# Side-chain swaps in a minibinder against a HicB family protein

The target was a HicB family protein from a Verrucomicrobiaceae bacterium.

Target sequence: MVMKTYILIIEGDAVSGYSAYFPDVLGCVTAGDSLDEIRRLAAEALALHLEGDTAPPARSLAEILADPEVASDLDGSELYVPVAYDAEQFAAA

Starting binder sequence: DLERELRREASRLMKRAERDGGGDVDEVLREFRDVADEFSSDDPAIRRILKIFNRELLRYLRR

Folding the sequences together gives this model.
């Protein structure tokens, strides 16, 4: 079992709805109506996105916030959620 | 479910773009437009997903 932890950035709120993405896993985008829902959907999307591929490097929250490309999208209202990914879950049985 | 299908197609497009190293930018943008048109909807969830994906794709192609 090789675990990587990707930081999920969640935008929005319970009234307008949530959207979320992983700065380290491009193309892995979700939407949801509650924090529980979007965390679950994001974990599913991450697993499907990485199935059969090499898992990209996972940065810490501090490293992500120091990246000016990521920081330029942030307005300070976001939530940050660590999402564990088992890099070997799709290995042959 | 239309939302799940959209997420799958967006994932495929980004992975291809990354493997090709950004390749032909015009082709990638055309493919994104095709996905956006195929999944066009008044559903707020679909619109949120497309907004973020568009932002990610344009940033990736810019570098």
């Amino acid at each position: 079992m090789v675990m990587k932890t990707y930081i999920l950035i969640i935008e929005g709120d319970a009234v307008s709805g949530y959207s979320a993405y992983f700065p380290d896993v491009l193309g892995c985008v979700t939407a949801g109506d509650s924090l529980d829902e979007i965390r679950r959907l994001a974990a599913e999307a991450l697993a499907l996105h990485l199935e059969g591929d090499t898992a990209p490097p996972a940065r810490s929250l501090a490293e992500i916030l120091a990246d000016p490309e990521v920081a330029s999208d942030l307005d300070g209202s976001e939530l940050y959620v660590p999402v564990a990914y088992d890099a070997e879950q799709f290995a042959a049985a | 479910d239309l939302e799940r299908e959209l997420r799958r197609e967006a994932s495929r497009l980004m992975k291809r773009a990354e493997r090709d190293g950004g390749g032909d930018v015009d082709e990638v943008l055309r493919e994104f437009r095709d996905v956006a048109d195929e999944f066009s909807s008044d559903d707020p969830a679909i619109r949120r997903i497309l907004k973020i994906f568009n932002r990610e794709l344009l940033r990736y192609l810019r570098r």

All structures and effects described here came from computational prediction, and real binding may differ.

## Round 1: A45L

With A45L, in the binder's third helix, predicted affinity was lower. The alanine had only grazed target A31, whereas leucine rested against both A31 and G32. Elsewhere, binder R59 lost its salt bridge to target E69, although binder R48 and E56 gained contacts. Extra nonpolar bulk here was evidently not enough, and the starting design remained the running best.

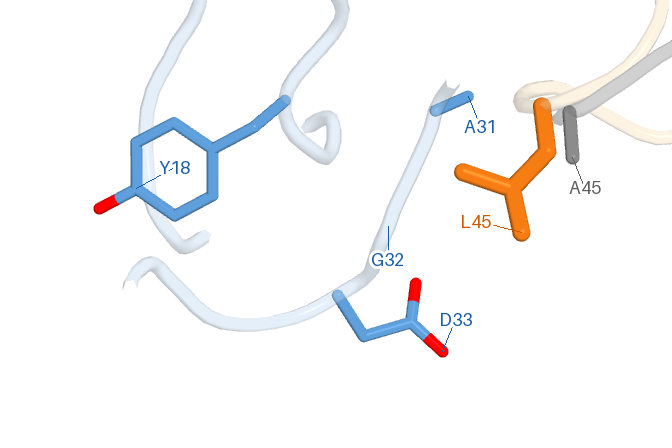
A45L beside target Y18, A31, G32 and D33, with the old side chain gray, the new one orange and target residues blue. In every panel, a dashed line is a polar contact in that particular model; the text goes by what most predictions agree on, which may be fewer bonds.

## Round 2: E18Q

The swap E18Q, in the binder's first helix, came out ahead in the prediction and became the running best. Glutamate and glutamine both made only glancing contact with target L26, so the contacts did not explain the gain. Removing a negative charge may have suited a target rich in acidic residues.

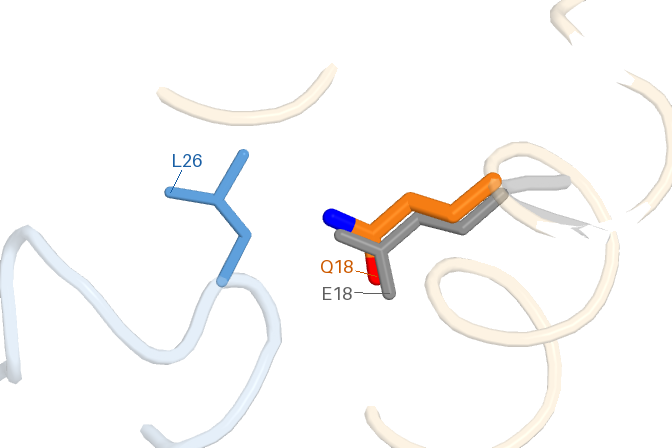
E18Q near target L26.

## Round 3: E3I and E56Q

Together, E3I and E56Q were predicted to stabilize the complex, and both were carried forward. In the first helix, I3 settled against target A31, which the glutamate had hardly reached. In the third, Q56 kept the old contact with target L26 and the hydrogen bond to the backbone of G27.

Binder S11 gained a backbone-to-backbone hydrogen bond with target G27, and the backbone of binder A45 bonded to target S19. Binder R7 shifted from target T30 to target A45, while binder R48 lost contacts with target S16 and G17. Both swaps removed a negative charge beside a nonpolar residue, a plausible benefit, but neither could be credited alone.

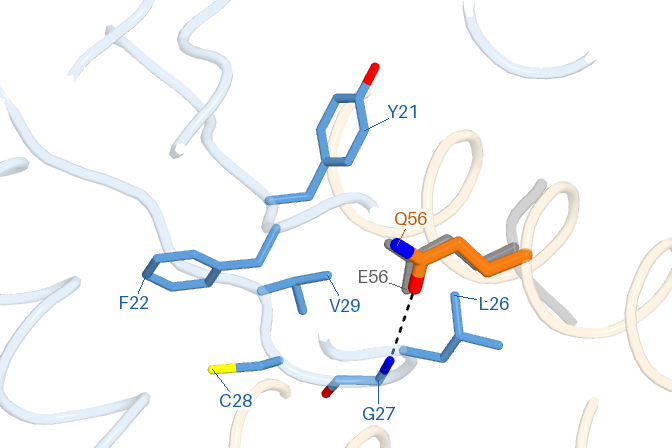
E56Q among target Y21, F22, L26, G27, C28 and V29.

## Round 4: R7L

Predicted affinity decreased with R7L, in the first helix, and the swap was dropped. Arginine had lain against target A45 and formed a salt bridge with target E44; leucine touched target V29 instead. Binder R4 took over the pairing with E44, but the I3 contact and the two backbone hydrogen bonds gained in round 3 disappeared. Arginine's long chain and charged tip may have helped hold the helix in position.

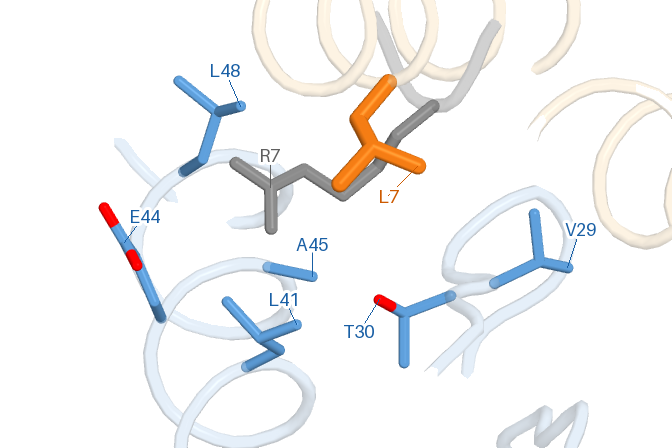
R7L among target V29, T30, L41, E44, A45 and L48.

## Round 5: K15R

K15R, also in the first helix, was expected to hurt and was not kept. Like lysine, arginine leaned on target H49, hydrogen-bonded to its backbone and formed a salt bridge with target D53. The visible loss lay a helical turn away, where binder S11 gave up its backbone bond to target G27. The bulkier guanidinium group may have nudged the helix, despite conserving the charge.

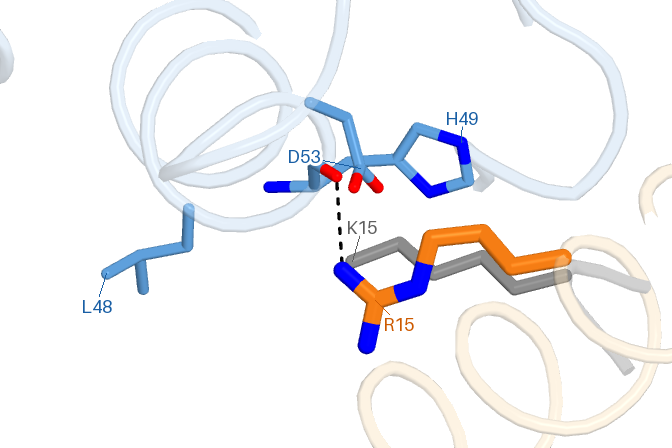
K15R beside target L48, H49 and D53.

## Round 6: A45R

Predicted affinity increased with A45R, giving a new running best. Binder position 45 retained its backbone hydrogen bond to target S19, while the arginine side chain lay across target G17 and A31 and formed a salt bridge with D33. Leucine had also covered A31 in round 1, so the advantage probably came from combining that surface contact with a charge able to reach the aspartate.

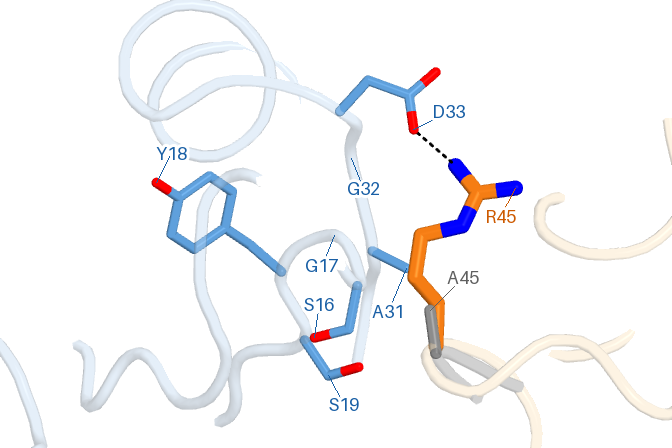
A45R among target S16, G17, Y18, S19, A31, G32 and D33.

## Round 7: Q18W

Q18W fell behind the running best in the prediction. Glutamine had just brushed target L26, and tryptophan found no lasting contact with the target. A large aromatic ring probably offered little at this peripheral position, with no surface to bury it against. The binder kept Q18.

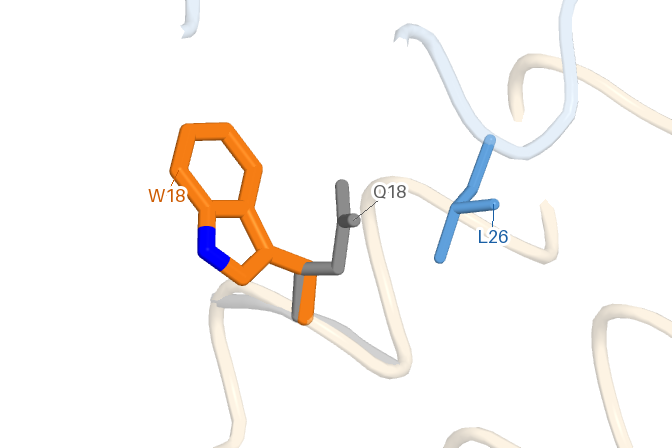
Q18W near target L26.

## Round 8: I49T, R55I and R63K

The combination of I49T, R55I and R63K was predicted to destabilize the complex and was set aside. In the third helix, I49 had covered target V29, T30 and A31. The smaller, more polar threonine kept only V29 of these and added a hydrogen bond to target S19. I55 scarcely reached target D73, with which arginine had formed a salt bridge, while neither residue at the binder's terminal position 63 engaged the target steadily.

Binder R45 also lost contact with target A31, and binder R48 its hydrogen bond to target S19. Reduced nonpolar coverage and the missing charge pair were both plausible causes.

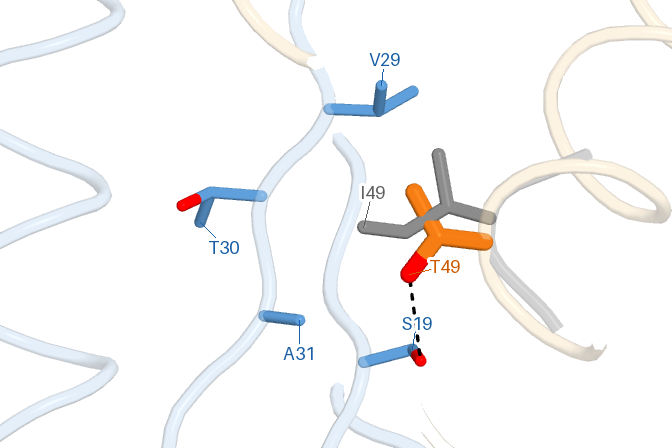
I49T beside target S19, V29, T30 and A31.

## Round 9: R55H

R55H left predicted affinity essentially unchanged, and the running best kept its arginine. Histidine replaced the salt bridge and close contact with target D73 by a hydrogen bond to the same residue, and binder I52 also came to rest against D73. This suggested that a polar partner for the aspartate could serve without a full positive charge.

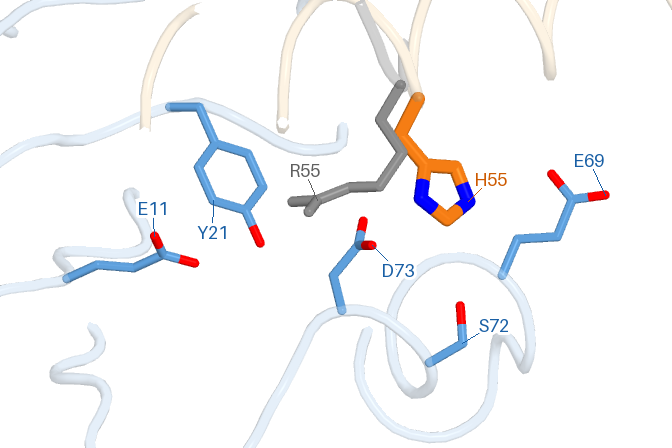
R55H among target E11, Y21, E69, S72 and D73.

## Round 10: R48D

With R48D, in the third helix, the complex was predicted to be less stable, so arginine stayed. It had hydrogen-bonded to target S16, S19 and the backbone of G17, whereas aspartate only skimmed S19. Binder I3 and P44 lost target contacts too, as did the backbone of binder S11, though binder I52 gained one with target V29. Aspartate was probably too short for this network, could not donate the same hydrogen bonds, and brought negative charge near target E11.

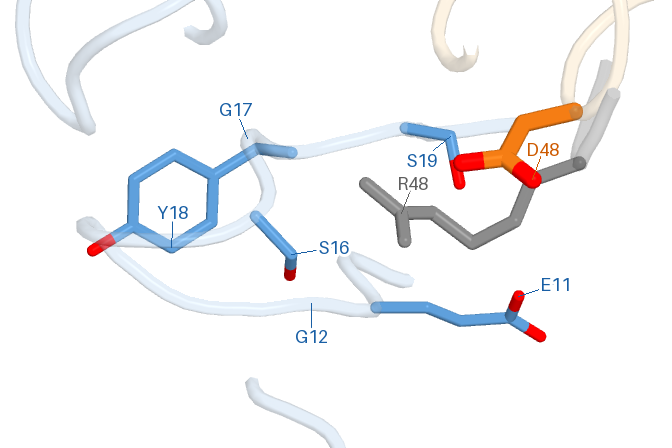
R48D among target E11, G12, S16, G17, Y18 and S19.

## Round 11: R7K and R45N

Predicted affinity was lower for R7K with R45N, and neither was retained. Binder K7 touched and hydrogen-bonded to target T30, abandoning arginine's partners, target E44 and A45. Binder N45 still met target A31 but lost G17, S19 and the salt bridge to D33. The backbone bond between binder S11 and target G27 also vanished amid other small rearrangements. Either shorter side chain could have been responsible, since each gave up a salt bridge.

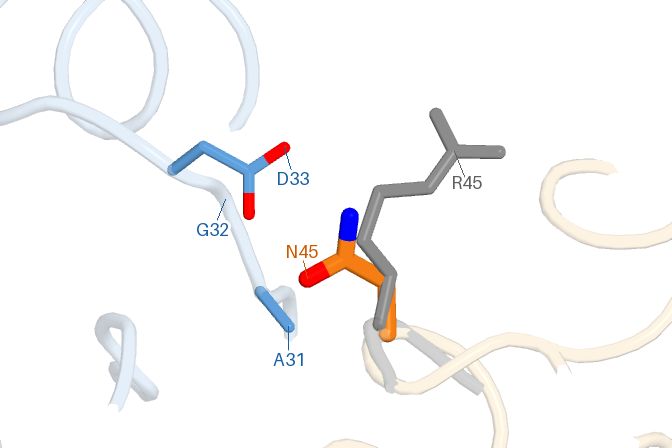
R45N beside target A31, G32 and D33, with the old binder laid onto the new pose.

## Round 12: M14Y and R48Y

M14Y with R48Y came out far behind in the prediction, leaving the running best in place. In the first helix, Y14 touched target L26 and G27, as methionine had. Binder Y48 lay against target E11, S19 and Y21 but made none of arginine's hydrogen bonds. Binder S11 lost its backbone bond to target G27 and binder I49 its contact with target A31, while binder R45 and R55 gained contacts. The rigid rings may have fitted less well than the flexible chains they replaced, though their separate costs remained unknown.

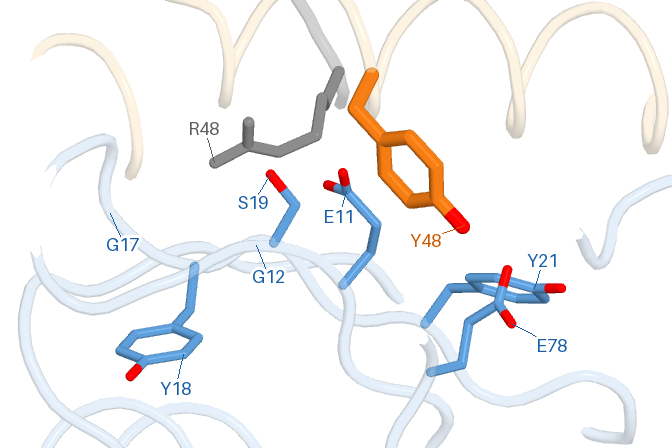
R48Y among target E11, G12, G17, Y18, S19, Y21 and E78.

## Round 13: Q56Y

Q56Y was expected to hurt binding and was discarded. Tyrosine reached target Y21 as well as L26, but gave up the hydrogen bond to the backbone of target G27 that both glutamate and glutamine had made. Binder Y60 lost contact with L26, and binder R59 its hydrogen bond to target S72. The added aromatic contact apparently did not repay the lost polar bond and the disturbance to neighbors.

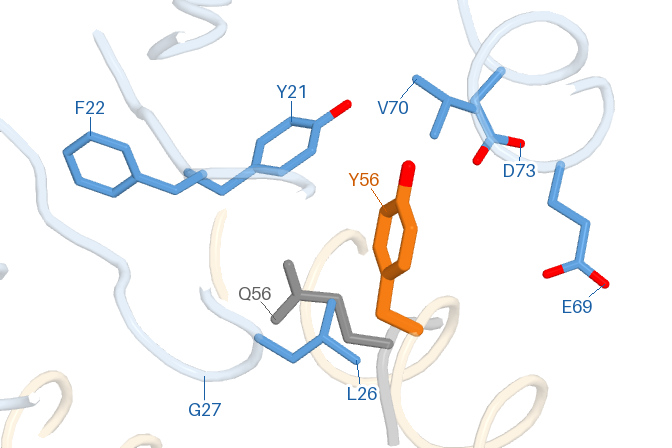
Q56Y among target Y21, F22, L26, G27, E69, V70 and D73.

## Round 14: R7H

R7H decreased predicted affinity and was not adopted. Histidine preserved contact with target A45 and added C28, but made no salt bridge with target E44. Binder I3 gained contact with target T30, while binder R59 lost its bond to target S72. As with leucine, a shorter and largely uncharged side chain seemed a poor substitute for arginine here.

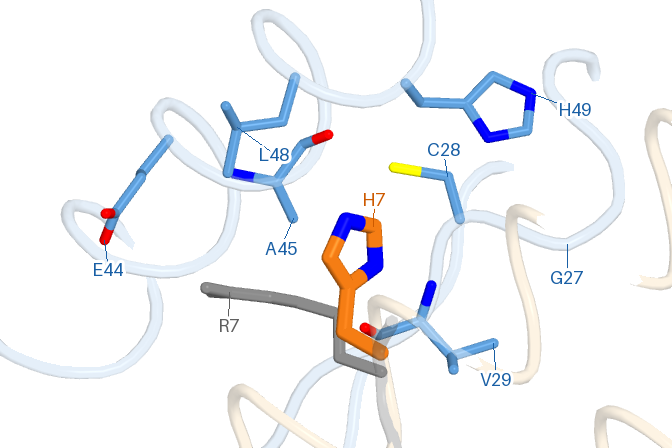
R7H among target G27, C28, V29, E44, A45, L48 and H49.

## Round 15: P44D, F53Q and R55K

The swaps P44D, F53Q and R55K, all in the third helix, together lowered predicted affinity, and the running best stood. Binder D44 touched target S16 as proline had, and K55 preserved the salt bridge to target D73. Q53, however, made only faint contact with target G27, which phenylalanine had covered, and binder R48 lost its hydrogen bond to target S19. Glycine leaves the backbone accessible to a flat ring, making the loss of F53 a plausible cause, though the added negative charge could also have contributed.

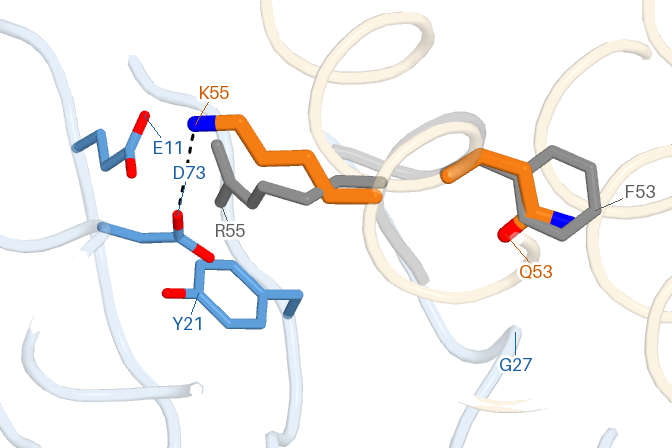
R55K and F53Q with target E11, Y21, G27 and D73.

## Round 16: R7F, K15N and R45Y

Predicted affinity was far lower with R7F, K15N and R45Y, and none was kept. The original side chains had formed salt bridges with target E44, D53 and D33, respectively. The variant could not be placed reliably on the target, so its contacts could not be interpreted. Removing these widely spaced positive charges at once may have left the binder poorly anchored.

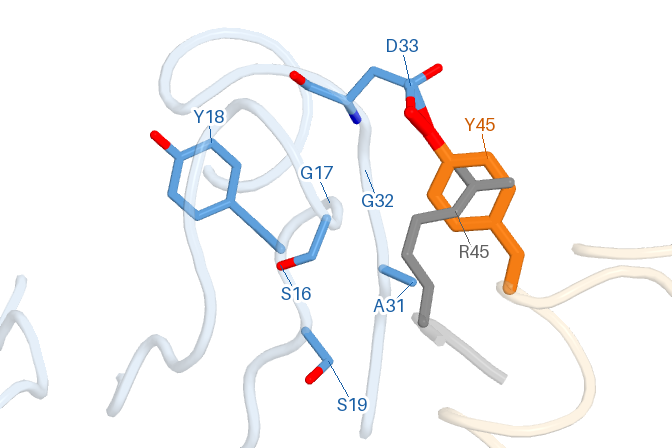
R45Y with target S16, G17, Y18, S19, A31, G32 and D33.

## Round 17: L2R, G22R and K51R

L2R, G22R and K51R were together predicted to stabilize the complex and became the running best. Binder positions 2, in the first helix, and 22, in a loop, had no lasting target contact before or after. In the third helix, R51 formed a salt bridge with target E11, which lysine had only grazed, while binder I49 lost contact with target A31. The new salt bridge was the most visible explanation, but the greater overall positive charge may also have helped.

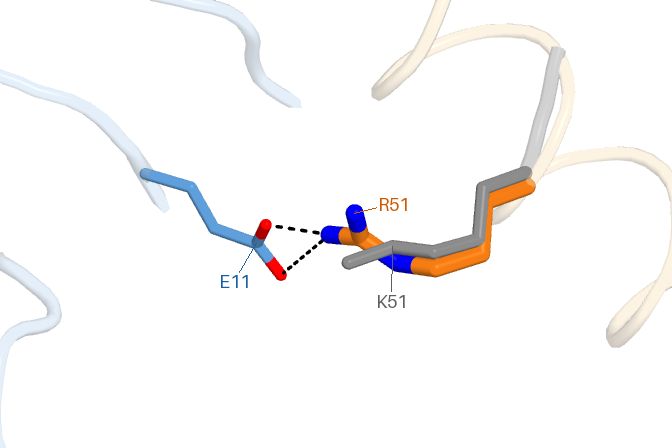
K51R beside target E11.

## What the predictions favored

The best design overall came from round 17 and carried L2R, E3I, E18Q, G22R, A45R, K51R and E56Q. It came out far ahead of the start in the prediction, with a confidently modelled interface.

Final binder sequence: DRIRELRREASRLMKRAQRDGRGDVDEVLREFRDVADEFSSDDPRIRRILRIFNRQLLRYLRR

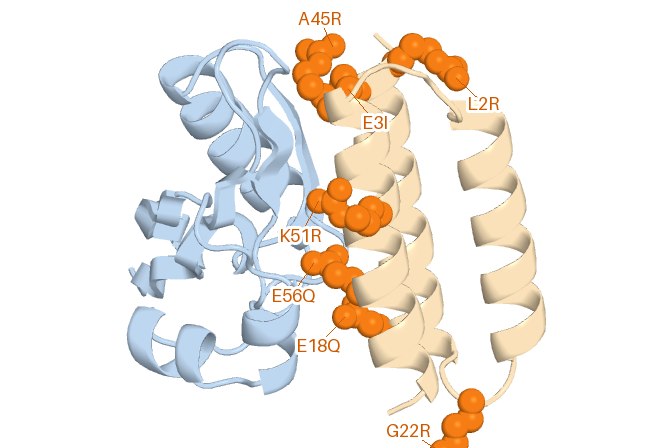
The final complex, with the target pale blue, the binder pale orange and side chains that differ from the start as orange spheres.

The predictions favored nonpolar coverage of the target's L26–A31 stretch and nearby Y21, supplied by binder I3, M14, I49, I52, F53 and Y60. Within that patch, the backbone of target G27 took hydrogen bonds from binder S11 and Q56, and every variant that lost the S11 bond fell behind.

Around the patch, they favored long, positive side chains: binder K15 for target H49 and D53, R45 for D33, R51 for E11, and R55 and R59 for D73, with histidine tolerated at binder position 55. Arginine was also preferred at binder position 48, which bonded to the target's S16–G17 loop, and at position 7, although its salt bridge to target E44 was not evident in the final model.

The predictions disfavored an acid at binder position 48, shorter side chains at 7, leucine at 45, and bulky rings at 18 or 56. Even an exchange that conserved charge, lysine to arginine at binder position 15, was expected to hurt.